The target was the phage gp6-like head-tail connector protein.

Target sequence: MVVSDLTVELVADYIRADVTEETSKIINMCLQGAINYCCSYTGLEKSELDEYADMPLAVLALCAEFYDLRQFTVTTSNNVNRTTAQILDSYSKNLL

Starting antibody Fv, with heavy and light chains each numbered sequentially: VH: EVQLVQSGAEVKKPGESLKISCKGSGYTFTIYWMGWVRQMPGKGLEWMGIIRLGDSKTRYSPSFQGQVTISADKSITTAYLQWSSLKASDTAMYYCARRDVTGGEKLKHWGQGTLVTVSS VL: DIVMTQTPLSSPVTLGQPASISCRSSQSLLDNYGFTSLYWLQQRPGQPPRLLIYEVSNRASGVPDRFSGSGAGTDFTLKISRVEAEDVGVYYCMQSYKYPYTFGGGTKVEIK

Computed backbone of the complex, before any changes:
């Protein structure tokens, strides 16, 4: 599974949210925000995310955090908890 | 308002060291990557590398790996491009540009450029 | 690295007439998300580059509607419907599909 395979339904299953017309929009915003945050944090281009087998887990973890906080911005300065930042830092290290 | 202000023009001789700067303001410096772009006289644009300003993690373009050093000082919101020993072929205009990923727009913010002239 | 090839190298244009610039990439710029990472920059004489068009066809903020982008896959076009004096400069295509970003060789637009 790669990042581009992630859907609102897969995210909803991961975060244990019901899929409705309203929550589907919120979950999609969380997914797009998480993908963009990964790109901003790691320096990867969006198309490069699929090259990393562990990247979908990082995206899903961010979706869970964003959904719990109702926070969808792509560049969320210092709002991400330390555990999520440590996950993304491990991927950033592997790019060098 | 996002602003990127670069250090002034430099005239140098081959073999000398040089460090040029790009100071960012009007945004959260530490969470963005800053890129450096070279434009040789009469030529096009070349991407040199990027740096994450909060922890100085870098990603070089392959042709520039080992040729320059990209660094940052987050305490003064400044990125640097550095040569240990300049060559005449380093004569170029150097731009900094902030890497943006939000909203689809890329490279929206550029510094004014720093002209580096290396001649004997 | 993805090679970007621009034509023509120079485009002298009578004021008020159209200009057309081609860009070809060495591989498809279409990603698995359905986006195409092709950009157009303008560099006026003595100035830094300026973003004109993002993701093939979207005008950046403040860019006049006489600029339009089109294309798909590996073949892209920038058009200026009526060239004005302020449009003089060099135009670059750029890809951000894969790092490093790469640019076309540039097309100089000038009035004549």
């Amino acid at each position: 599974m790669v990042v581009s395979d992630l859907t609102v339904e897969l995210v909803a299953d991961y975060i244990r949210a019901d899929v409705t017309e309203e929550t589907s929009k919120i979950i999609n915003m969380c997914l797009q925000g998480a993908i963009n945050y990964c790109c901003s944090y790691t320096g990867l281009e969006k198309s490069e995310l699929d090259e990393y087998a562990d990247m979908p887990l990082a995206v899903l973890a961010l979706c869970a955090e964003f959904y719990d906080l109702r926070q969808f911005t792509v560049t969320t300065s210092n709002n991400v908890n330390r555990t999520t930042a440590q996950i993304l830092d491990s991927y950033s290290k592997n790019l060098l | 308002e996002v602003q990127l202000v670069q250090s002034g023009a430099e005239v140098k001789k081959p073999g000398e060291s040089l460090k040029i700067s790009c100071k960012g303001s009007g945004y959260t410096f530490t969470i963005y990557w800053m890129g450096w772009v070279r434009q040789m006289p009469g030529k096009g644009l070349e991407w040199m590398g990027i740096i994450r300003l909060g922890d100085s993690k870098t990603r070089y373009s392959p042709s520039f790996q080992g040729q320059v050093t990209i660094s940052a000082d987050k305490s003064i919101t400044t990125a640097y491009l550095q040569w240990s020993s300049l060559k005449a072929s380093d004569t170029a205009m150097y731009y900094c540009a902030r890497r943006d990923v939000t909203g689809g727009e890329k490279l929206k913010h550029w510094g004014q450029g720093t002209l580096v002239t290396v001649s004997s | 690295d993805i090679v970007m090839t621009q034509t023509p190298l120079s485009s002298p244009v009578t004021l008020g007439q159209p200009a057309s610039i081609s860009c070809r990439s060495s591989q498809s710029l279409l990603d698995n998300y359905g986006f195409t990472s092709l950009y157009w920059l303008q560099q006026r004489p003595g100035q830094p580059p300026r973003l004109l068009i993002y993701e093939v066809s979207n005008r950046a903020s403040g860019v006049p509607d006489r600029f339009s982008g089109s294309g798909a896959g590996t073949d892209f076009t920038l058009k200026i419907s009526r060239v004005e004096a302020e449009d003089v400069g060099v135009y670059y295509c750029m890809q951000s599909y894969k790092y490093p970003y790469t640019f076309g060789g540039g097309t100089k637009v000038e009035i004549k």

All structures and binding effects described here were predicted by computation, not measured in a laboratory.

Trial 1 was heavy R99G + light Y97T. Its predicted affinity fell far below that of the starting design, which remained the reference, the best design so far. Heavy R99, in CDR-H3, had formed a salt bridge with target E45 and hydrogen bonds to the target backbone at C39 and L44. Light Y97, in CDR-L3, had rested against target S47. The variant could not be placed reliably, but glycine had no side chain to replace the arginine's bonds.

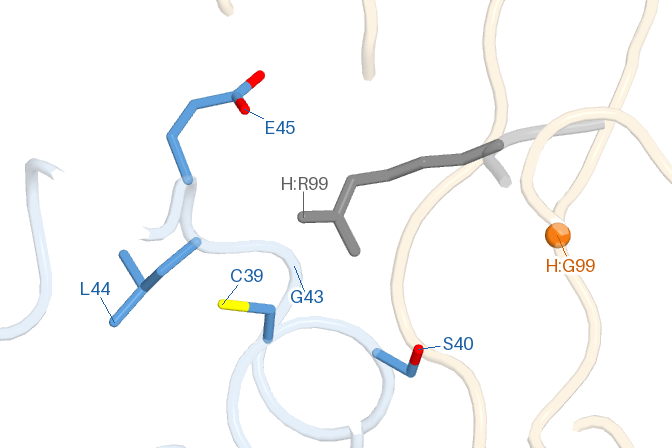
Heavy R99G beside target C39, L44 and E45, with the old side chain in gray, the new residue in orange and the target in blue. Here and below, any dashes link polar atoms that lie close in one sampled model; the text goes by what most predictions agree on, which may be fewer bonds.

In trial 2, heavy R59T + heavy K106N was expected to lower affinity sharply. Heavy R59, in CDR-H2, had paired with target E48 and bonded to the backbone of target G43, while heavy K106, in CDR-H3, had paired with target E45. No dependable binding geometry emerged. Removing positive charges opposite an acidic patch was a likely cause.

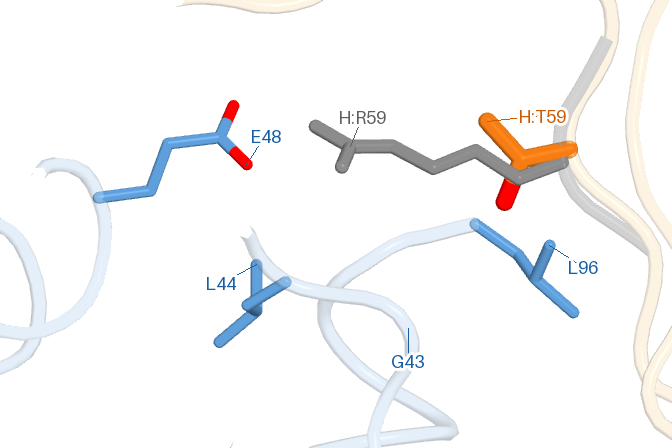
Heavy R59T, laid onto the earlier design's pose, near target G43 and E48.

Trial 3 tested heavy W33T + heavy R99H, and the computed verdict was strongly detrimental. Heavy W33, in CDR-H1, had lain across target Y41, T42 and G43 and hydrogen-bonded to the backbone there. The new contacts were uncertain, but threonine offers much less surface than tryptophan, and histidine, short and mostly neutral, was probably a poor partner for target E45.

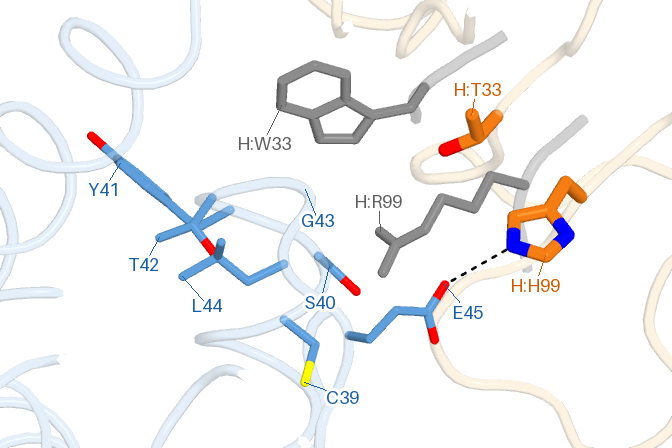
Heavy W33T and heavy R99H along target C39 to E45.

The reading on trial 4, heavy R99K + light Y99F, was probably no real difference in predicted affinity, so the reference stayed. Lysine kept the salt bridge to target E45 and bonded to the target backbone at G43 instead of C39 and L44, while heavy R59 lost its own backbone bond. Light position 99, in CDR-L3, only grazed the target with either ring. Positive charge at heavy 99 seemed to matter more than the exact hydrogen bonds.

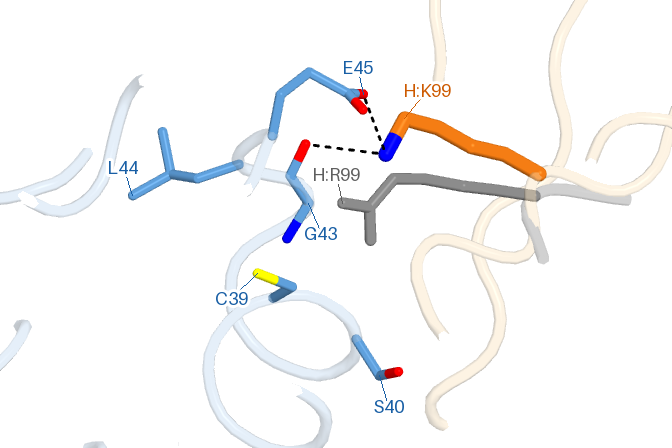
Heavy R99K with target C39, G43, L44 and E45.

Trial 5 made the changes heavy W33N + heavy K57T, and the modelled hold on the target was looser. Heavy K57, in CDR-H2, had leaned on target S92 and L96, and the tryptophan had covered target Y41 to G43. Both replacements were smaller and plausibly gave up packing, although the variant's position was too uncertain to confirm this.

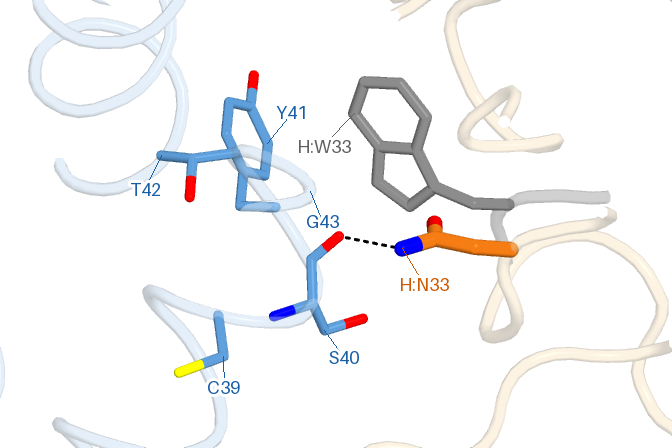
Heavy W33N facing target C39 to G43.

Trial 6 was heavy T102V + light Y99E. Predicted affinity diminished relative to the reference. In CDR-H3, the threonine had only brushed target V74, whereas valine packed against target N36. The new glutamate made a backbone hydrogen bond to target E48 but brought a like charge close to it, and heavy R59 lost its salt bridge there. Repulsion probably outweighed the added packing.

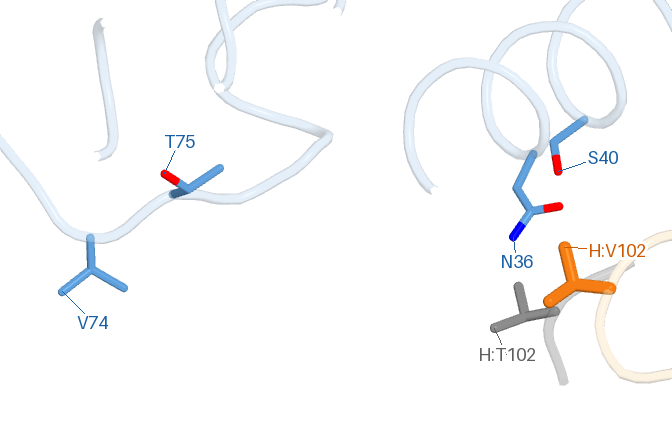
Heavy T102V among target N36, S40, V74 and T75.

In trial 7, heavy R99L + light S96H was computed to lower affinity greatly. Leucine could supply neither the charge nor the side-chain hydrogen bonds that arginine had offered target E45 and the nearby backbone. Light S96, in CDR-L3, had sat at the fringe of that same glutamate, where histidine may have been too bulky. There was no trustworthy complex against which to check either idea.

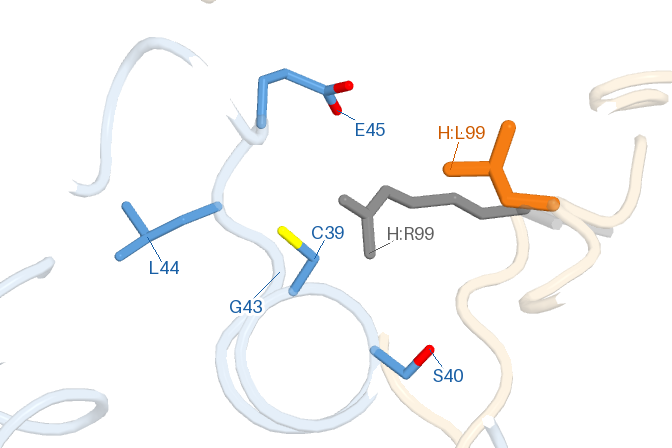
Heavy R99L, superimposed on the earlier design's pose, near target C39, L44 and E45.

Trial 8 tested heavy R52F + light S96K, and the predicted verdict was detrimental. Heavy R52, in CDR-H2, had bonded to the backbone of target Y41 and paired with target D89; phenylalanine merely skimmed target S40. The new lysine gained a salt bridge to target E45, but heavy K106 lost its own. One lysine apparently just replaced another, leaving little to offset the losses.

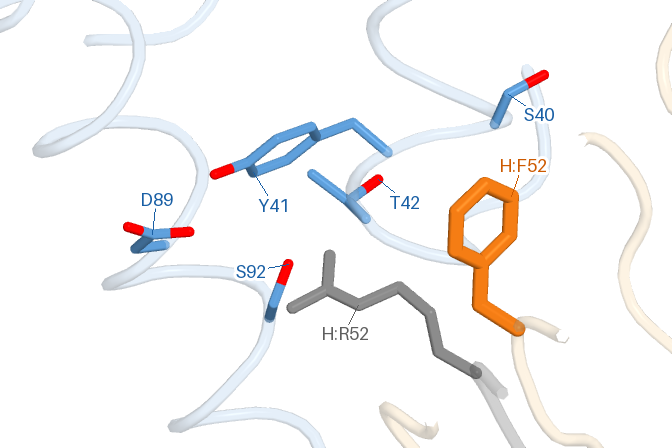
Heavy R52F with target S40, Y41 and D89.

For trial 9, heavy I50T + light S96Y, the prediction read as a large loss in affinity. Heavy I50, in CDR-H2, had made only marginal contact with target G43, as had light S96 with target E45. Those contacts did not explain the drop, and the variant found no convincing placement. Crowding by the tyrosine was one possibility.

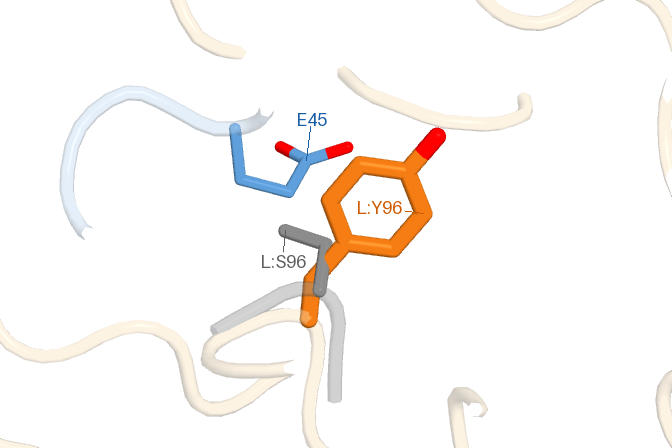
Light S96Y beside target E45.

Trial 10 made the changes heavy R59L + heavy R99Y, and the predicted hold was far looser. These arginines had paired with target E48 and E45, respectively, and donated hydrogen bonds to the adjacent backbone. The new arrangement was unresolved, but neutral side chains could not have preserved either salt bridge.

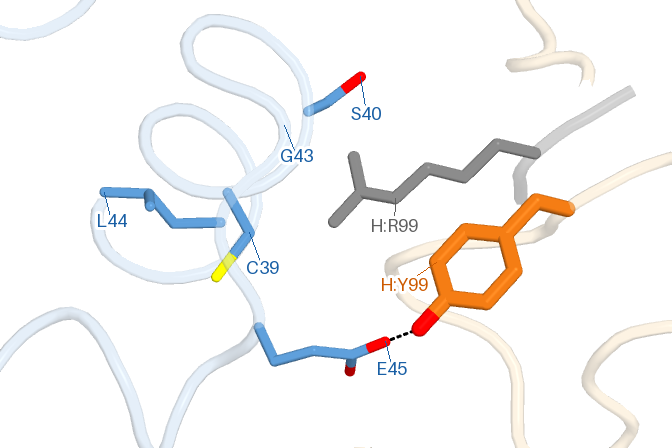
Heavy R99Y near target C39, G43, L44 and E45.

Trial 11 was heavy K57R + light F35D. Predicted affinity improved, and the variant became the reference. Where lysine had touched target S92 and L96, arginine packed against target Y41 and took over the backbone hydrogen bond from heavy R52. In CDR-L1, a phenylalanine that scarcely reached target K46 became an aspartate that formed a salt bridge with it. Heavy I31 also gained a backbone bond to target S40. Either change could have supplied the benefit.

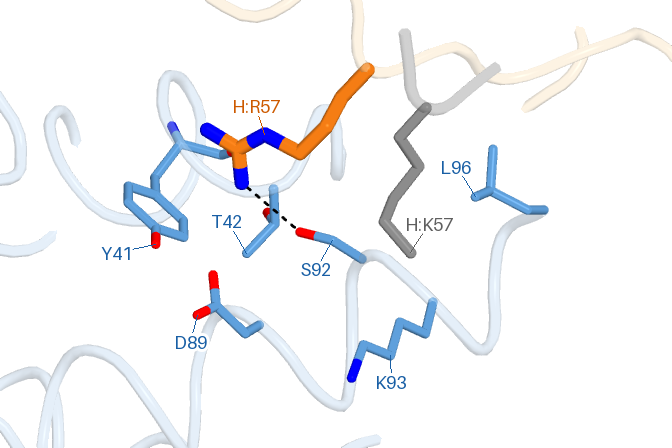
Heavy K57R among target Y41, S92 and L96.

In trial 12, heavy R57H + light Y101W was expected to lower affinity relative to the new reference. Histidine contacted target S92 and L96 instead of Y41, whose backbone bond returned to heavy R52. In CDR-L3, tryptophan kept the tyrosine's hydrogen bond and packing with target E45. The contacts thus pointed toward the heavy change, without isolating it.

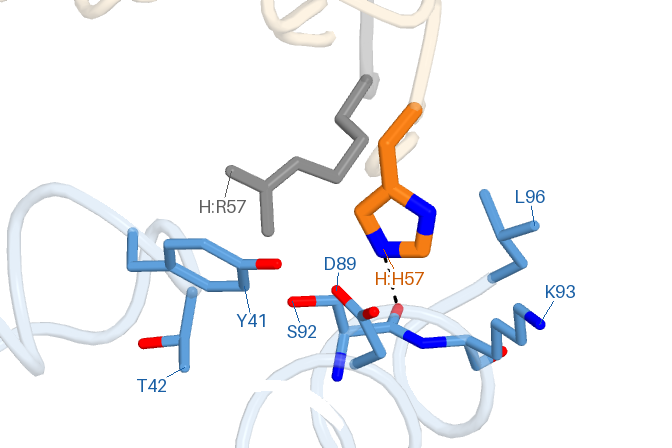
Heavy R57H with target Y41, S92 and L96.

Trial 13 tested heavy R59M + light N32H, and the modelled verdict was detrimental. Methionine lay against target G43 but lacked the arginine's hydrogen bond there and its salt bridge to target E48. In CDR-L1, histidine preserved the asparagine's bond to target D50. The missing arginine interactions were the likelier cause.

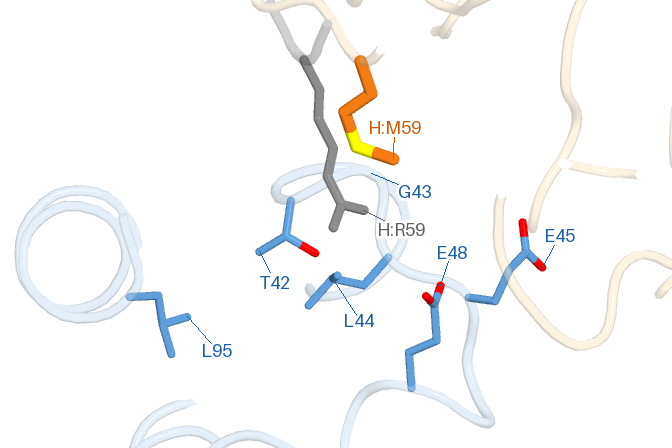
Heavy R59M near target G43, E45 and E48.

The reading on trial 14, heavy R52V + light K98E, was probably no real shift in computed affinity, and the reference was kept. Heavy R52, by then only resting against target Y41, gave way to a valine with no lasting contact. Light position 98, in CDR-L3, lost its salt bridge to target E51 but still packed against target E48. Neither positive charge appeared essential in this setting.

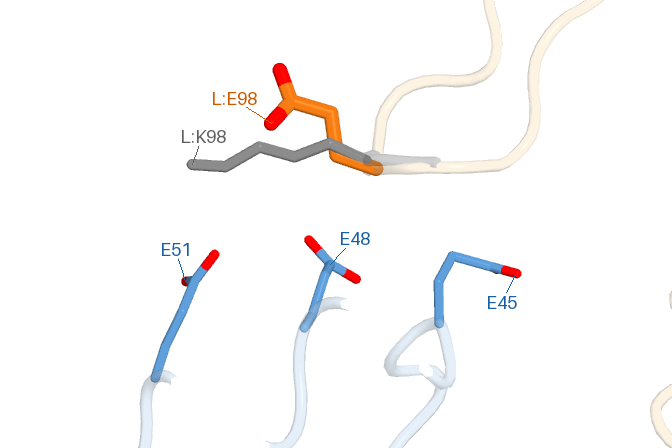
Light K98E beside target E45, E48 and E51.

Trial 15 made the changes heavy I31K + heavy W33Q, and the computed hold was looser. Both CDR-H1 positions lost their hydrogen bonds to target S40, and glutamine hardly reached the surface that tryptophan had covered. Heavy R57 and heavy R59 also lost their bonds to the target backbone, suggesting that the large ring had helped to seat its neighbours.

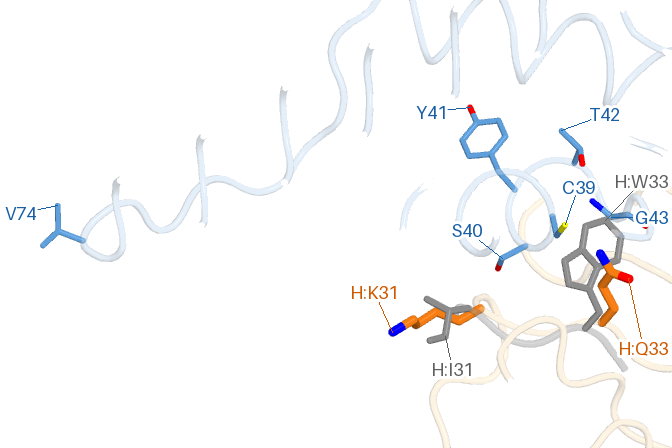
Heavy I31K and heavy W33Q with target C39 to G43 and V74.

Trial 16 was heavy R52Q + light Y99Q. Modelled affinity improved, and both changes entered the reference. Light Q99 kept the tyrosine's backbone bond to target E48 and added hydrogen bonds to target E45 and the backbone of target G43. Heavy Q52 gave up the contact with target Y41, while heavy R59 lost its backbone bond and light K98 its salt bridge. A neutral hydrogen-bond donor at light 99 plausibly suited this acidic patch better than a ring or a glutamate, although that change was never tested alone.

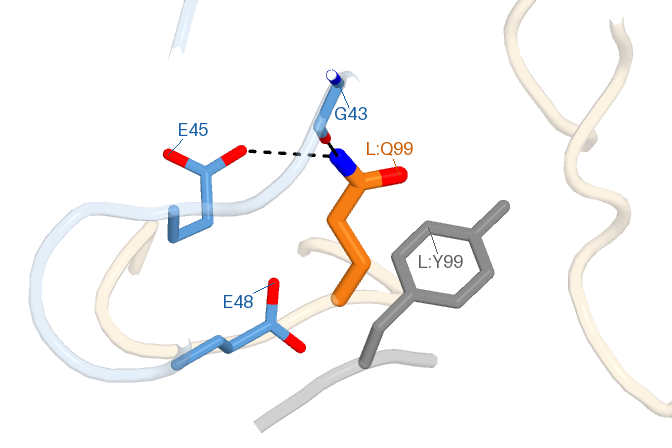
Light Y99Q with target G43, E45 and E48.

In trial 17, heavy G54L + heavy E105S was predicted to raise affinity, and the variant became the reference. Neither position, in CDR-H2 and CDR-H3 respectively, touched the target consistently before or after. Elsewhere, heavy I50 settled against target G43, while light Y33 and light Q99 lost hydrogen bonds to target D50 and G43, respectively. The contacts did not explain the gain; altered loop shape or reduced negative charge may have contributed.

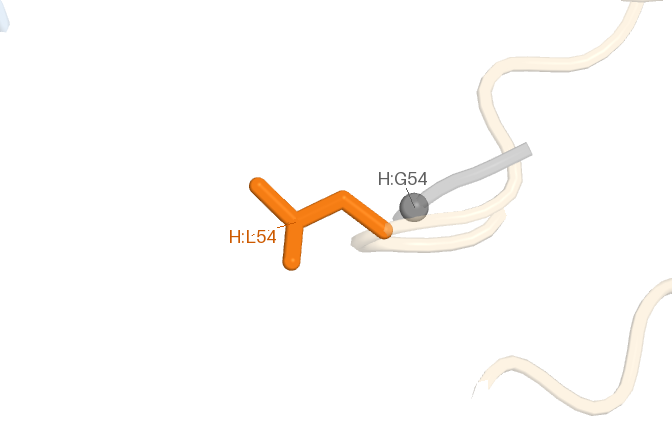
Heavy G54L, with no target residue near enough to be drawn.

Trial 18 tested light D31I + light Y33W, and the predicted verdict was detrimental. In CDR-L1, isoleucine packed against target K46, which aspartate had only grazed. Tryptophan kept the tyrosine's contacts with target V3, S4 and K46 and added I35. However, light N32 switched its hydrogen bond from target D50 to S4. The extra bulk may have disturbed the loop's polar fit.

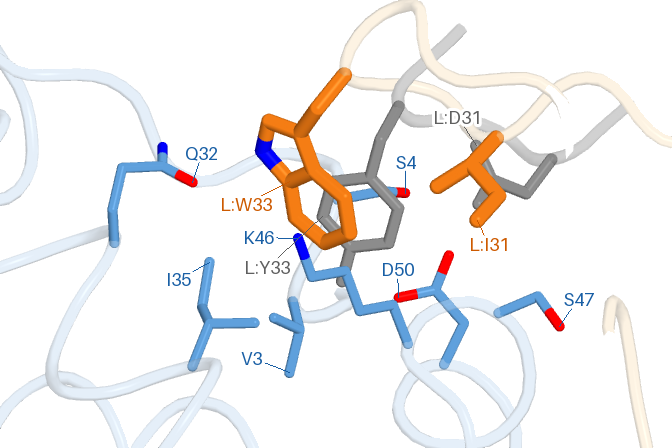
Light D31I and light Y33W among target V3, S4, I35, K46 and D50.

The best design overall came from trial 17 and was predicted to bind far better than the start. It carried heavy R52Q + heavy G54L + heavy K57R + heavy E105S + light F35D + light Y99Q.

Final sequence: VH: EVQLVQSGAEVKKPGESLKISCKGSGYTFTIYWMGWVRQMPGKGLEWMGIIQLLDSRTRYSPSFQGQVTISADKSITTAYLQWSSLKASDTAMYYCARRDVTGGSKLKHWGQGTLVTVSS VL: DIVMTQTPLSSPVTLGQPASISCRSSQSLLDNYGDTSLYWLQQRPGQPPRLLIYEVSNRASGVPDRFSGSGAGTDFTLKISRVEAEDVGVYYCMQSYKQPYTFGGGTKVEIK

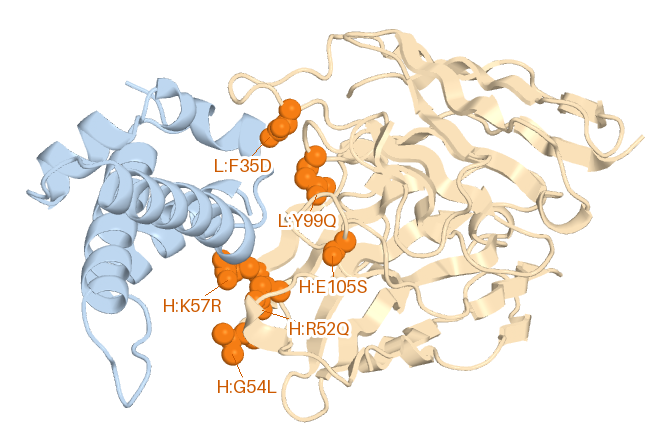
The whole final complex, with the target pale blue, the binder pale orange and side chains that differ from the start as orange spheres.

Because changes came in pairs, the lessons for single positions remained inferences. Above all, the predictions favored positive charges and hydrogen-bond donors around target C39 to E48. Target E45 was best served by arginine or lysine at heavy 99, lysine at heavy 106, glutamine at light 99 and tyrosine at light 101, and target E48 by arginine at heavy 59. Along target S40 to G43, the preference was for side chains that could both pack and bond to backbone: tryptophan at heavy 33 and arginine at heavy 57. Around target K46 and D50, it was for aspartate at light 35, tyrosine at light 33 and a hydrogen-bonding residue at light 32.

The predictions disfavored designs that neutralized heavy 59 or heavy 99, shrank heavy W33, enlarged light S96, placed an acid at light 99 or added hydrophobic bulk at light 31 and 33. The charges at heavy 52 and light 98 appeared dispensable, so the salt bridges most worth protecting were those to target E45 and E48.